The starting design was a 70-residue minibinder directed against the NinB protein of Acinetobacter.

Target sequence: MDLKQTFVIKSHTDQLRVQDCLSRNREEALENKTPLIVKISTKQEDRSAAQNRLYWKWLNEWSKHIGSDKDSEHFYFKKKFLIGIYNRDDAEFAEMCQAIKQLKNNEQEEYEAIAQHVIRMTSTTKATVAQMSEYLNNIHDFCVLQGKYLEAPDDLRWAVDY

Starting binder sequence: MKKKKSKKSKSSKTKRAKKLLRVLERLKEQLKKLYKNSDDGSSKKLKEQFKEPQEIFERLEKKIKKELKN

A model of the two together, with the target as the first chain:
Amino acid sequence: MDLKQTFVIKSHTDQLRVQDCLSRNREEALENKTPLIVKISTKQEDRSAAQNRLYWKWLNEWSKHIGSDKDSEHFYFKKKFLIGIYNRDDAEFAEMCQAIKQLKNNEQEEYEAIAQHVIRMTSTTKATVAQMSEYLNNIHDFCVLQGKYLEAPDDLRWAVDY
Amino acid sequence: MKKKKSKKSKSSKTKRAKKLLRVLERLKEQLKKLYKNSDDGSSKKLKEQFKEPQEIFERLEKKIKKELKN
Repeated sequence: MDLKQTFVIKSHTDQLRVQDCLSRNREEALENKTPLIVKISTKQEDRSAAQNRLYWKWLNEWSKHIGSDKDSEHFYFKKKFLIGIYNRDDAEFAEMCQAIKQLKNNEQEEYEAIAQHVIRMTSTTKATVAQMSEYLNNIHDFCVLQGKYLEAPDDLRWAVDY
Repeated sequence: MKKKKSKKSKSSKTKRAKKLLRVLERLKEQLKKLYKNSDDGSSKKLKEQFKEPQEIFERLEKKIKKELKN
């Protein structure tokens, strides 16, 4: 038995959910010689860190769904969504993209090589909470359209909700 | 007539080539910043990762400088 549940306790109703979970699983866990362990903490994960954990969780799920690997899909989604977000919001990044576009018009082979390096080195960890939320929502919507629902676990959903 | 055409064509190529060289200089600076702050823990091999873009830039600079000579 491999049970992992996380509850955020804001009300009495949430306490009842915890009690219900314990009641439903205690005896089965003992019979399997895997007694329940309860961890209680008030420590909350930083929102940027939670968004990063959700991102890699979704990359794993998506890449398994299509038979790819996480690093390839990381590159793909950055190219598809993140470059545009940074280009919109960061003047220095936009200037770089404009310079690369001028190379495209004249030196196609060199343009493609440089563009790949830019995408590879573009960091998701530099995104603001708002930018990362938009990036994650774009990925979610894209994957749903492709037939894959990416679920945000209860302990991570708060990181993308406003 | 032919003299006019040759002057105009050469002047336009020279202006374009000089613009591209300035674009390349700015791009080198911005890419260097990007490599410094990369996702992949590149601090171990930052110099090697930046080497390939530098070779591409050198090749591009040589091409453009050839165009200026002609």

Two binder helices lay against a largely helical face of the target. On the first, Leu27 met the target's Ala99, Ile100 and Leu103, and Leu34 met its Met96, Val118 and Met121. On the second, Pro53, Ile56, Phe57 and Leu60 covered the target from His117 back to Leu103. At the margins, binder Arg26, Lys33 and Lys63 formed salt bridges with target glutamates.

All structures and outcomes described here are computed predictions, with no affinity measurements behind them. Each design was compared with the template, meaning the best design up to that point. Substitutions always refer to the binder.

## Design 1: F57Y

F57Y, in the second helix, left the ranking essentially unchanged. Phe57 had rested on target Ile114; the tyrosine also reached Ala113 and His117, hydrogen-bonding to the former's backbone and to the histidine. However, the pose shifted and binder Arg26 lost its salt bridge with target Glu95, which may have offset the gain. The starting design remained the template.

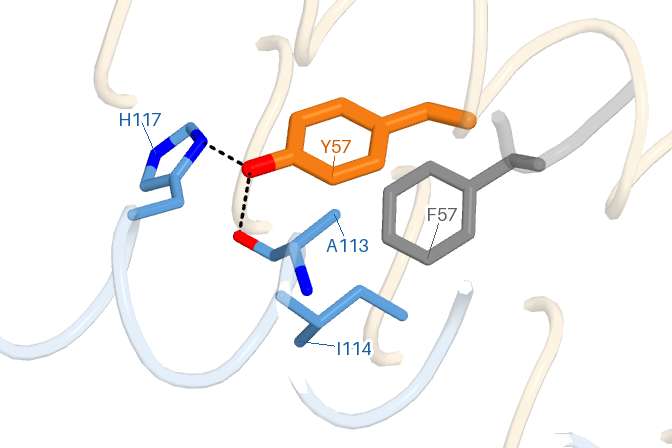
F57Y beside target Ala113, Ile114 and His117, with the old side chain gray, the new one orange and target residues blue, as in all close-ups. The close-ups each come from a single predicted structure, whose polar contacts are dashed; the description keeps to bonds found in a majority of the models.

## Design 2: R59L and K63E

The second-helix pair R59L and K63E ranked worse and was dropped. Arg59 had no stable target contact, whereas Lys63 had paired with the target's Glu107 and Glu110. The variant could not be placed with confidence. Repulsion between Glu63 and those glutamates is plausible, although the two substitutions were not separated.

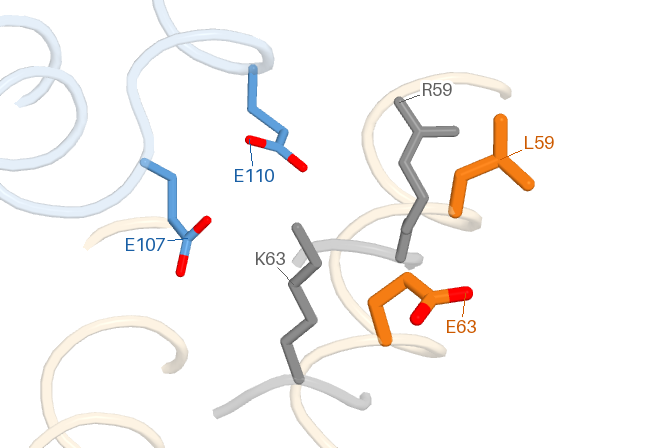
R59L and K63E, shown with target Glu107 and Glu110.

## Design 3: D40Q

D40Q made no appreciable difference to the ranking and was not retained. Neither side chain at this position, in the loop between the helices, engaged the target consistently, so removing the charge presumably mattered little.

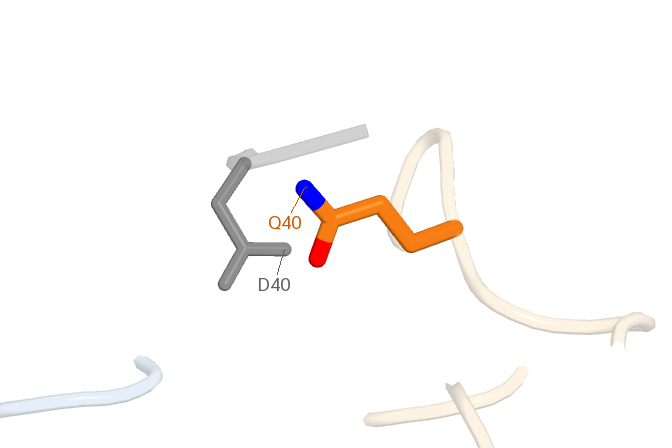
D40Q, with the old binder laid onto the new pose and no target residue near enough to draw.

## Design 4: L34M

With L34M, in the first helix, the design ranked level with the template. Leucine had touched target Met96, Val118 and Met121; the flexible methionine kept Met121 and reached Thr122 but left the other two. One set of hydrophobic contacts seems to have been traded for an equivalent one, and leucine stayed.

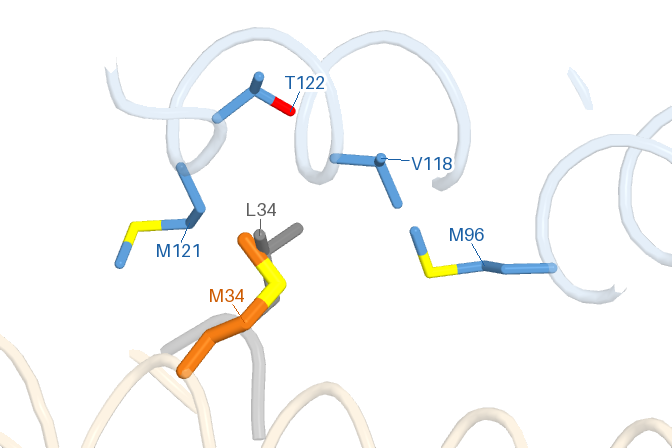
L34M among target Met96, Val118, Met121 and Thr122.

## Design 5: R26H and S38L

The calculation disfavored R26H combined with S38L. In the template's first helix, Arg26 formed a salt bridge with target Glu95 and Ser38 lay against Met121. A shorter, mostly neutral histidine could have lost the bridge, or leucine could have crowded Met121, but no reliable pose emerged to decide the matter. Both were discarded.

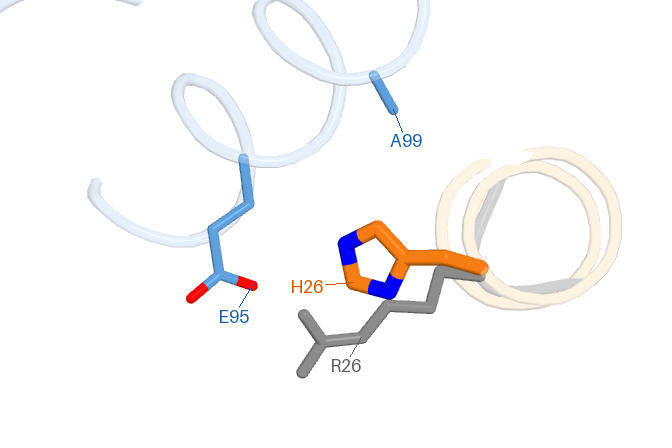
R26H near target Glu95 and Ala99.

## Design 6: P53V and I64T

Together, P53V and I64T ranked far better, and this design became the template. Pro53 had touched only target His117, while valine also reached Ile114. Position 64 stayed off the target as either residue. Nearby, binder Gln49 and Phe50 gained contacts with target Arg120 and Met121, respectively. Replacing proline may have regularized the second helix as well as adding nonpolar packing, but neither substitution was tested alone.

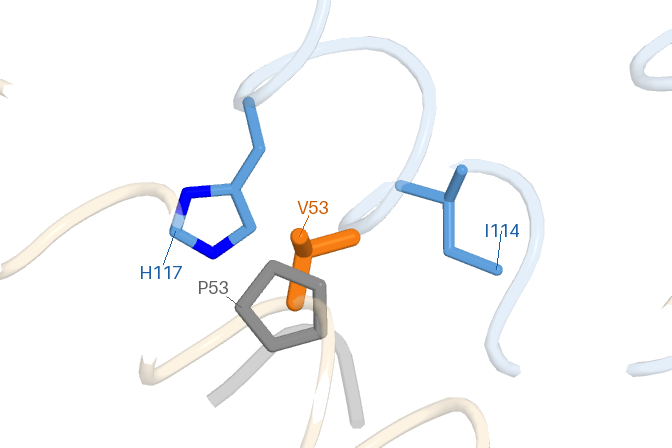
P53V against target Ile114 and His117.

## Design 7: R59K

R59K, which preserves the positive charge, ranked worse and was rejected. Neither residue made lasting contact with the target. Elsewhere, binder Val53 lost target Ile114, while Leu60 and Lys63 gained contacts with Glu107. These mixed, indirect changes do not clearly explain the result.

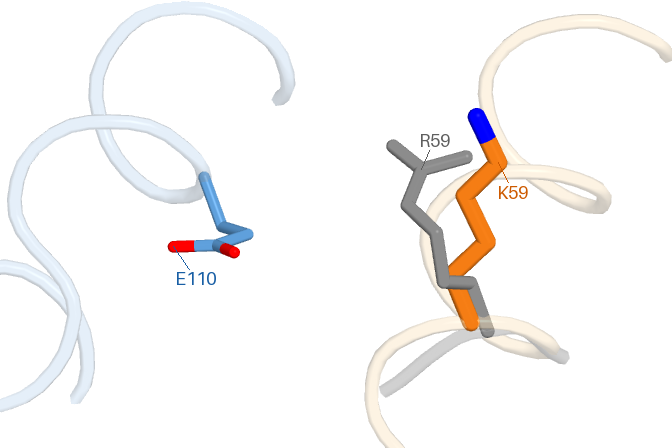
R59K in the vicinity of target Glu110.

## Design 8: N37Q

The calculation was indifferent to N37Q, late in the first helix. Asn37 had only grazed target Lys126, and the glutamine variant made a backbone hydrogen bond with it. Such a peripheral bond competes with water and probably adds little. The template was unchanged.

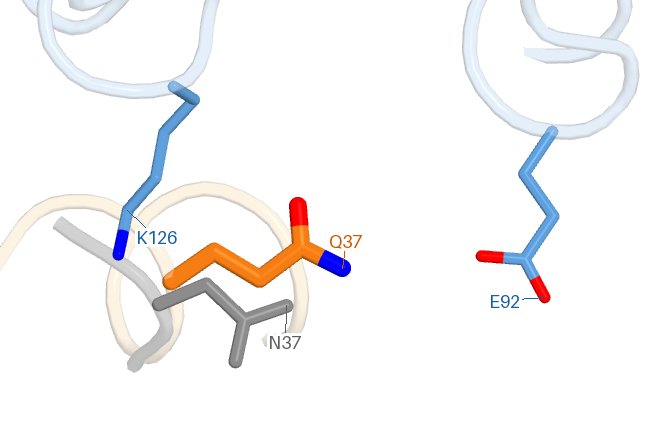
N37Q with target Glu92 and Lys126.

## Design 9: Q30L

Q30L was predicted to stabilize the complex and was carried forward. In the template, Gln30 of the first helix lay against target Met96 alone. Leucine contacted Glu92 and Glu95 as well, and neighboring binder Leu27 also came to touch Met96. A nonpolar side chain probably suited this site by covering the methionine and the aliphatic parts of the glutamates without burying an amide.

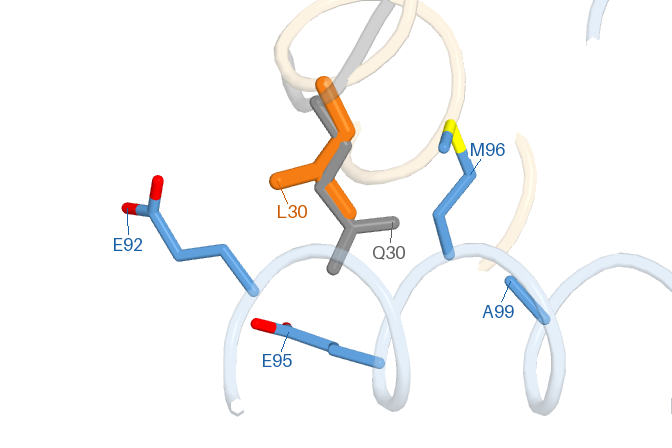
Q30L facing target Glu92, Glu95, Met96 and Ala99.

## Design 10: L31K

L31K ranked far worse, and leucine was kept. Leu31 had nestled against the target's Met96 and Val118, whereas the lysine variant had no dependable pose. The likely cause was the cost of taking a charged group out of water and into a hydrophobic patch.

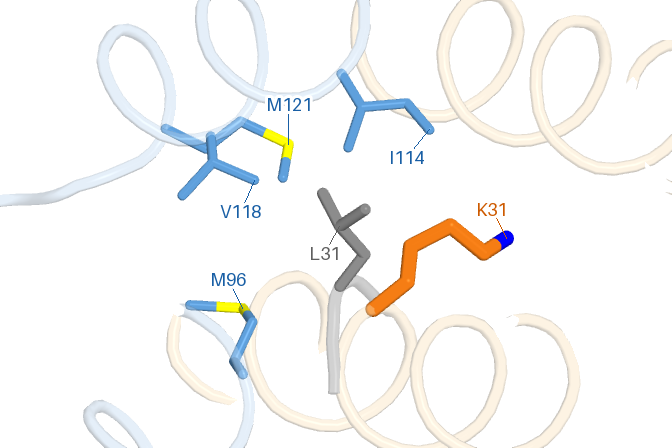
L31K with target Met96, Ile114, Val118 and Met121.

## Design 11: D39N and L60I

D39N with L60I had no clear effect on rank, and neither was adopted. In the template, loop residue Asp39 hydrogen-bonded to target Ser123 and Thr125; asparagine held neither. On the second helix, isoleucine kept Leu60's contact with target Glu110 and exchanged Gln108 for Glu107. The loop bonds were apparently dispensable, or were offset by gains such as a hydrogen bond from binder Ser38 to the backbone of target Met121.

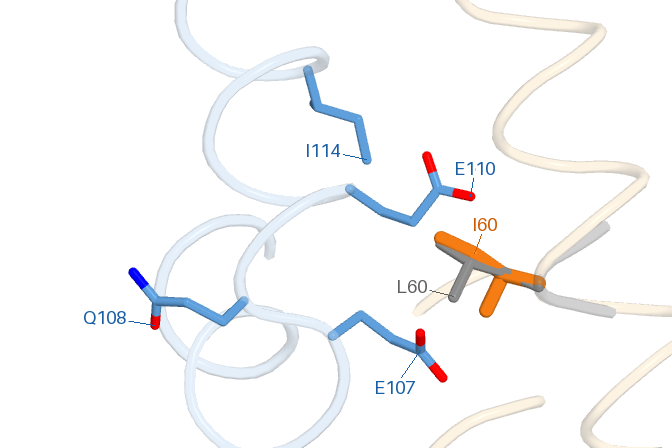
L60I beside target Glu107, Gln108, Glu110 and Ile114.

## Design 12: V23L and L31F

The first-helix substitutions V23L and L31F together ranked on a par with the template, which was retained. Leu23 touched target Ala99 and Gln102, as valine had. Phe31 extended beyond Met96 and Val118 to Ile100, Ile114 and Met121, but binder Leu20, Leu24 and Leu27 each lost a contact. The ring thus seemed to fit the hydrophobic patch, perhaps at its neighbors' expense.

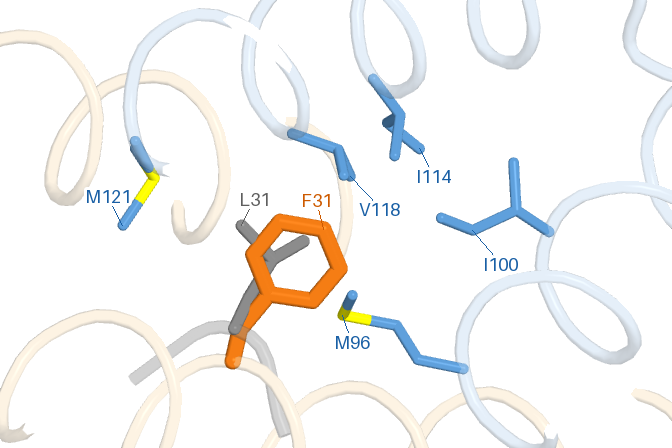
L31F among target Met96, Ile100, Ile114, Val118 and Met121.

## Design 13: R16Q and L30R

R16Q and L30R were jointly predicted to destabilize the complex and were set aside. Position 16 merely brushed target Asn106 before and after. Arg30 kept leucine's contacts with target Glu92 and Met96 and formed a salt bridge with Glu95, against which binder Arg26 no longer packed. The bridge may not have repaid placing a charge beside Met96, though R16Q could also have contributed.

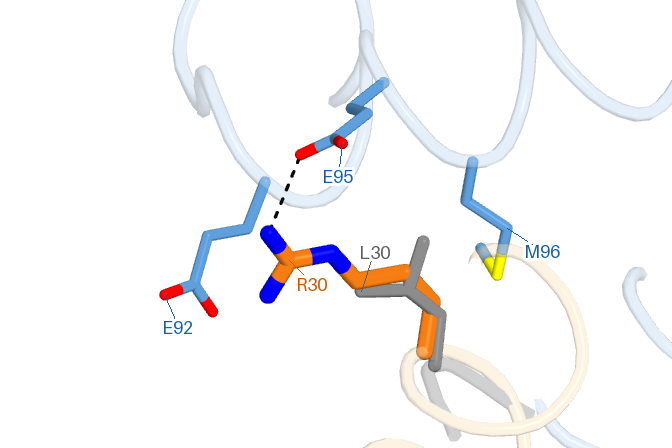
L30R with target Glu92, Glu95 and Met96.

## Design 14: L30V

L30V was strongly disfavored by the calculation. Valine still touched target Met96 but no longer reached Glu92 or Glu95, and binder Leu20, Val23 and Leu24 also lost contacts. Hydrophobicity alone therefore appeared insufficient: valine is shorter than leucine, and its β-branching suits a helix less well. Leu30 remained.

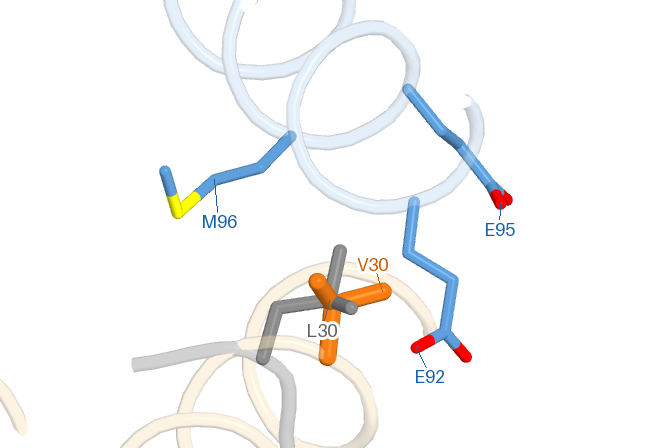
L30V opposite target Glu92, Glu95 and Met96.

## Design 15: L34F

The calculation favored L34F, which gave a new template. Phenylalanine kept leucine's contacts with target Met96 and Met121, gave up Val118, and added Phe93 and Thr122. Its broad ring probably spanned this hydrophobic surface more fully than leucine or methionine, meeting an aromatic partner while lying against both target methionines.

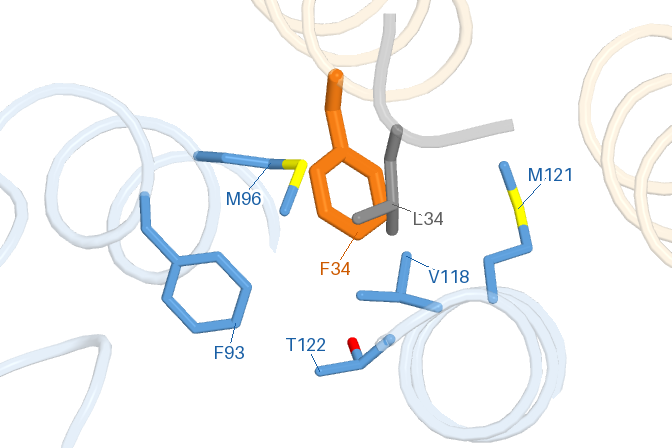
L34F among target Phe93, Met96, Val118, Met121 and Thr122.

## Design 16: Q49E

Q49E, in the second helix, ranked neither better nor worse and was not kept. Like glutamine, glutamate hydrogen-bonded to target His117 and lay against Arg120 and Met121. It added a salt bridge with Arg120, whose benefit may have been canceled by the cost of partly desolvating both charges.

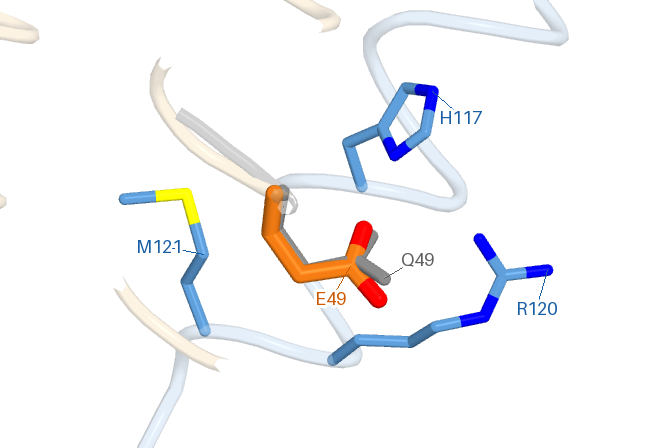
Q49E beside target His117, Arg120 and Met121.

## Design 17: R26L

After R26L the ranking stood about where it had been. The salt bridge to target Glu95 disappeared, and leucine only skimmed Ala99. That bridge thus seemed expendable in this template, suggesting that its loss alone might not explain Design 5. The template kept its arginine.

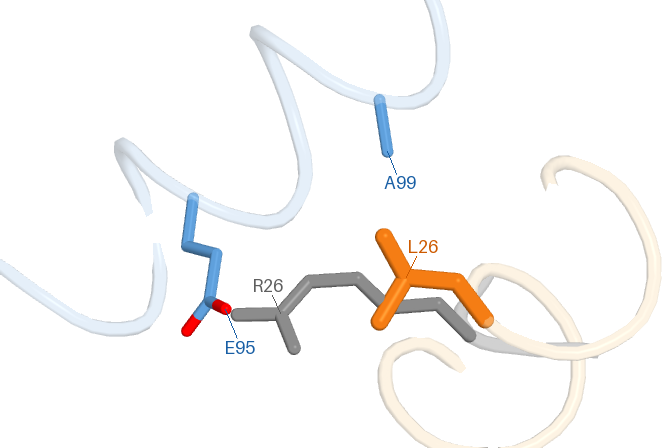
R26L near target Glu95 and Ala99.

## Design 18: K45R

K45R was neutral in the calculation and was not taken forward. Lys45, in the second helix, had no persistent target partner, and arginine made only glancing contact with target Asp71, probably too little for the opposite charges to matter.

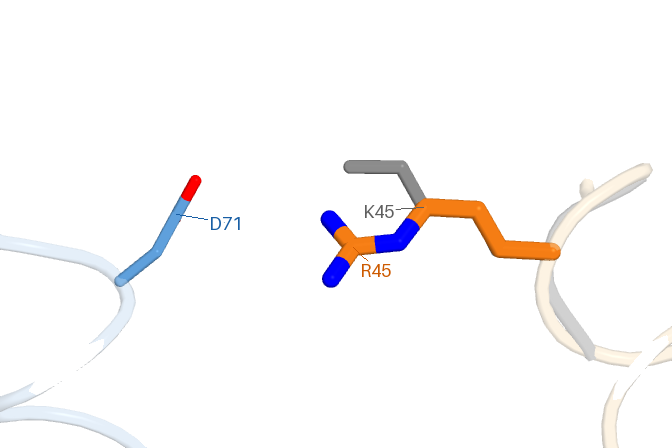
K45R with target Asp71.

## Design 19: F34I

F34I ranked worse, so phenylalanine stayed. Isoleucine retained target Phe93 and Met96 but lost Met121 and Thr122. The smaller, β-branched side chain apparently could not bridge both sides of the patch as the ring had.

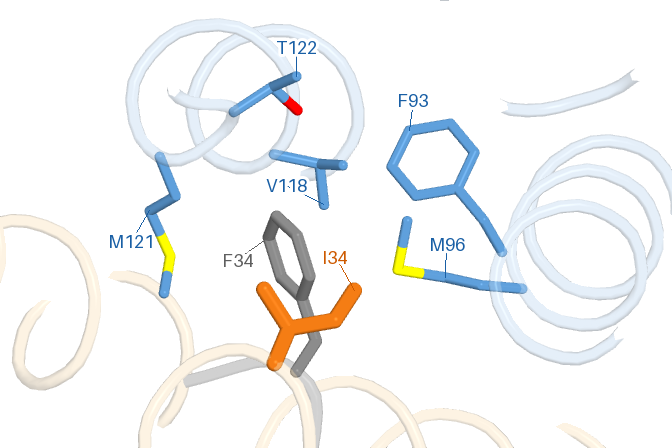
F34I with target Phe93, Met96, Val118, Met121 and Thr122.

## What the predictions favor

The best design overall was Design 15, which carried Q30L, L34F, P53V and I64T. It ranked far better than the starting design, and its interface was predicted with confidence.

Final binder sequence: MKKKKSKKSKSSKTKRAKKLLRVLERLKELLKKFYKNSDDGSSKKLKEQFKEVQEIFERLEKKTKKELKN

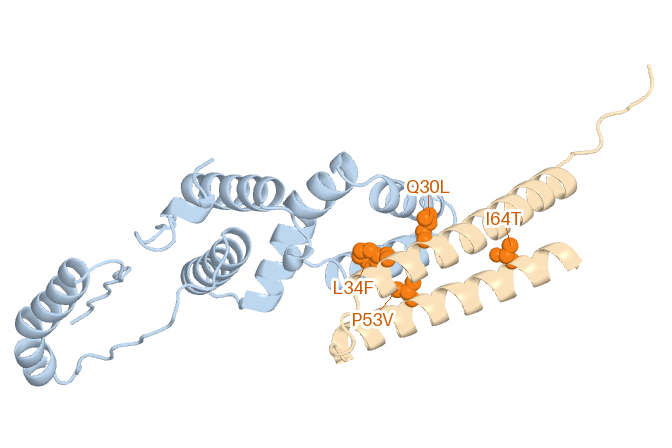
The final complex, with the target pale blue, the binder pale orange and side chains that differ from the start as orange spheres.

The predictions favor a binder that covers the target's hydrophobic surface around Phe93, Met96, Ile100, Ile114 and Met121. On the first helix, they prefer leucine at position 30, nonpolar and long enough to extend from Met96 to the adjacent glutamates, and phenylalanine at 34, reaching from Phe93 to Met121. Position 31 appears to need a hydrophobic residue, and Leu27 covers target Ala99 and Ile100. On the second helix, Val53, Ile56 and Phe57 converge on target Ile114, although the advantage of valine over proline was seen only together with I64T.

At the rim, binder Lys33 and Lys63 complement target Glu92 and Glu107, but added hydrogen bonds and salt bridges brought no clear predicted gain. The calculations argue against lysine at position 31, against the shorter β-branched residues valine at 30 and isoleucine at 34, and, for unclear reasons, against lysine in place of Arg59. More tentatively, since each was tested in a pair, they discourage arginine at 30 and an acidic residue at 63 facing the target's glutamates.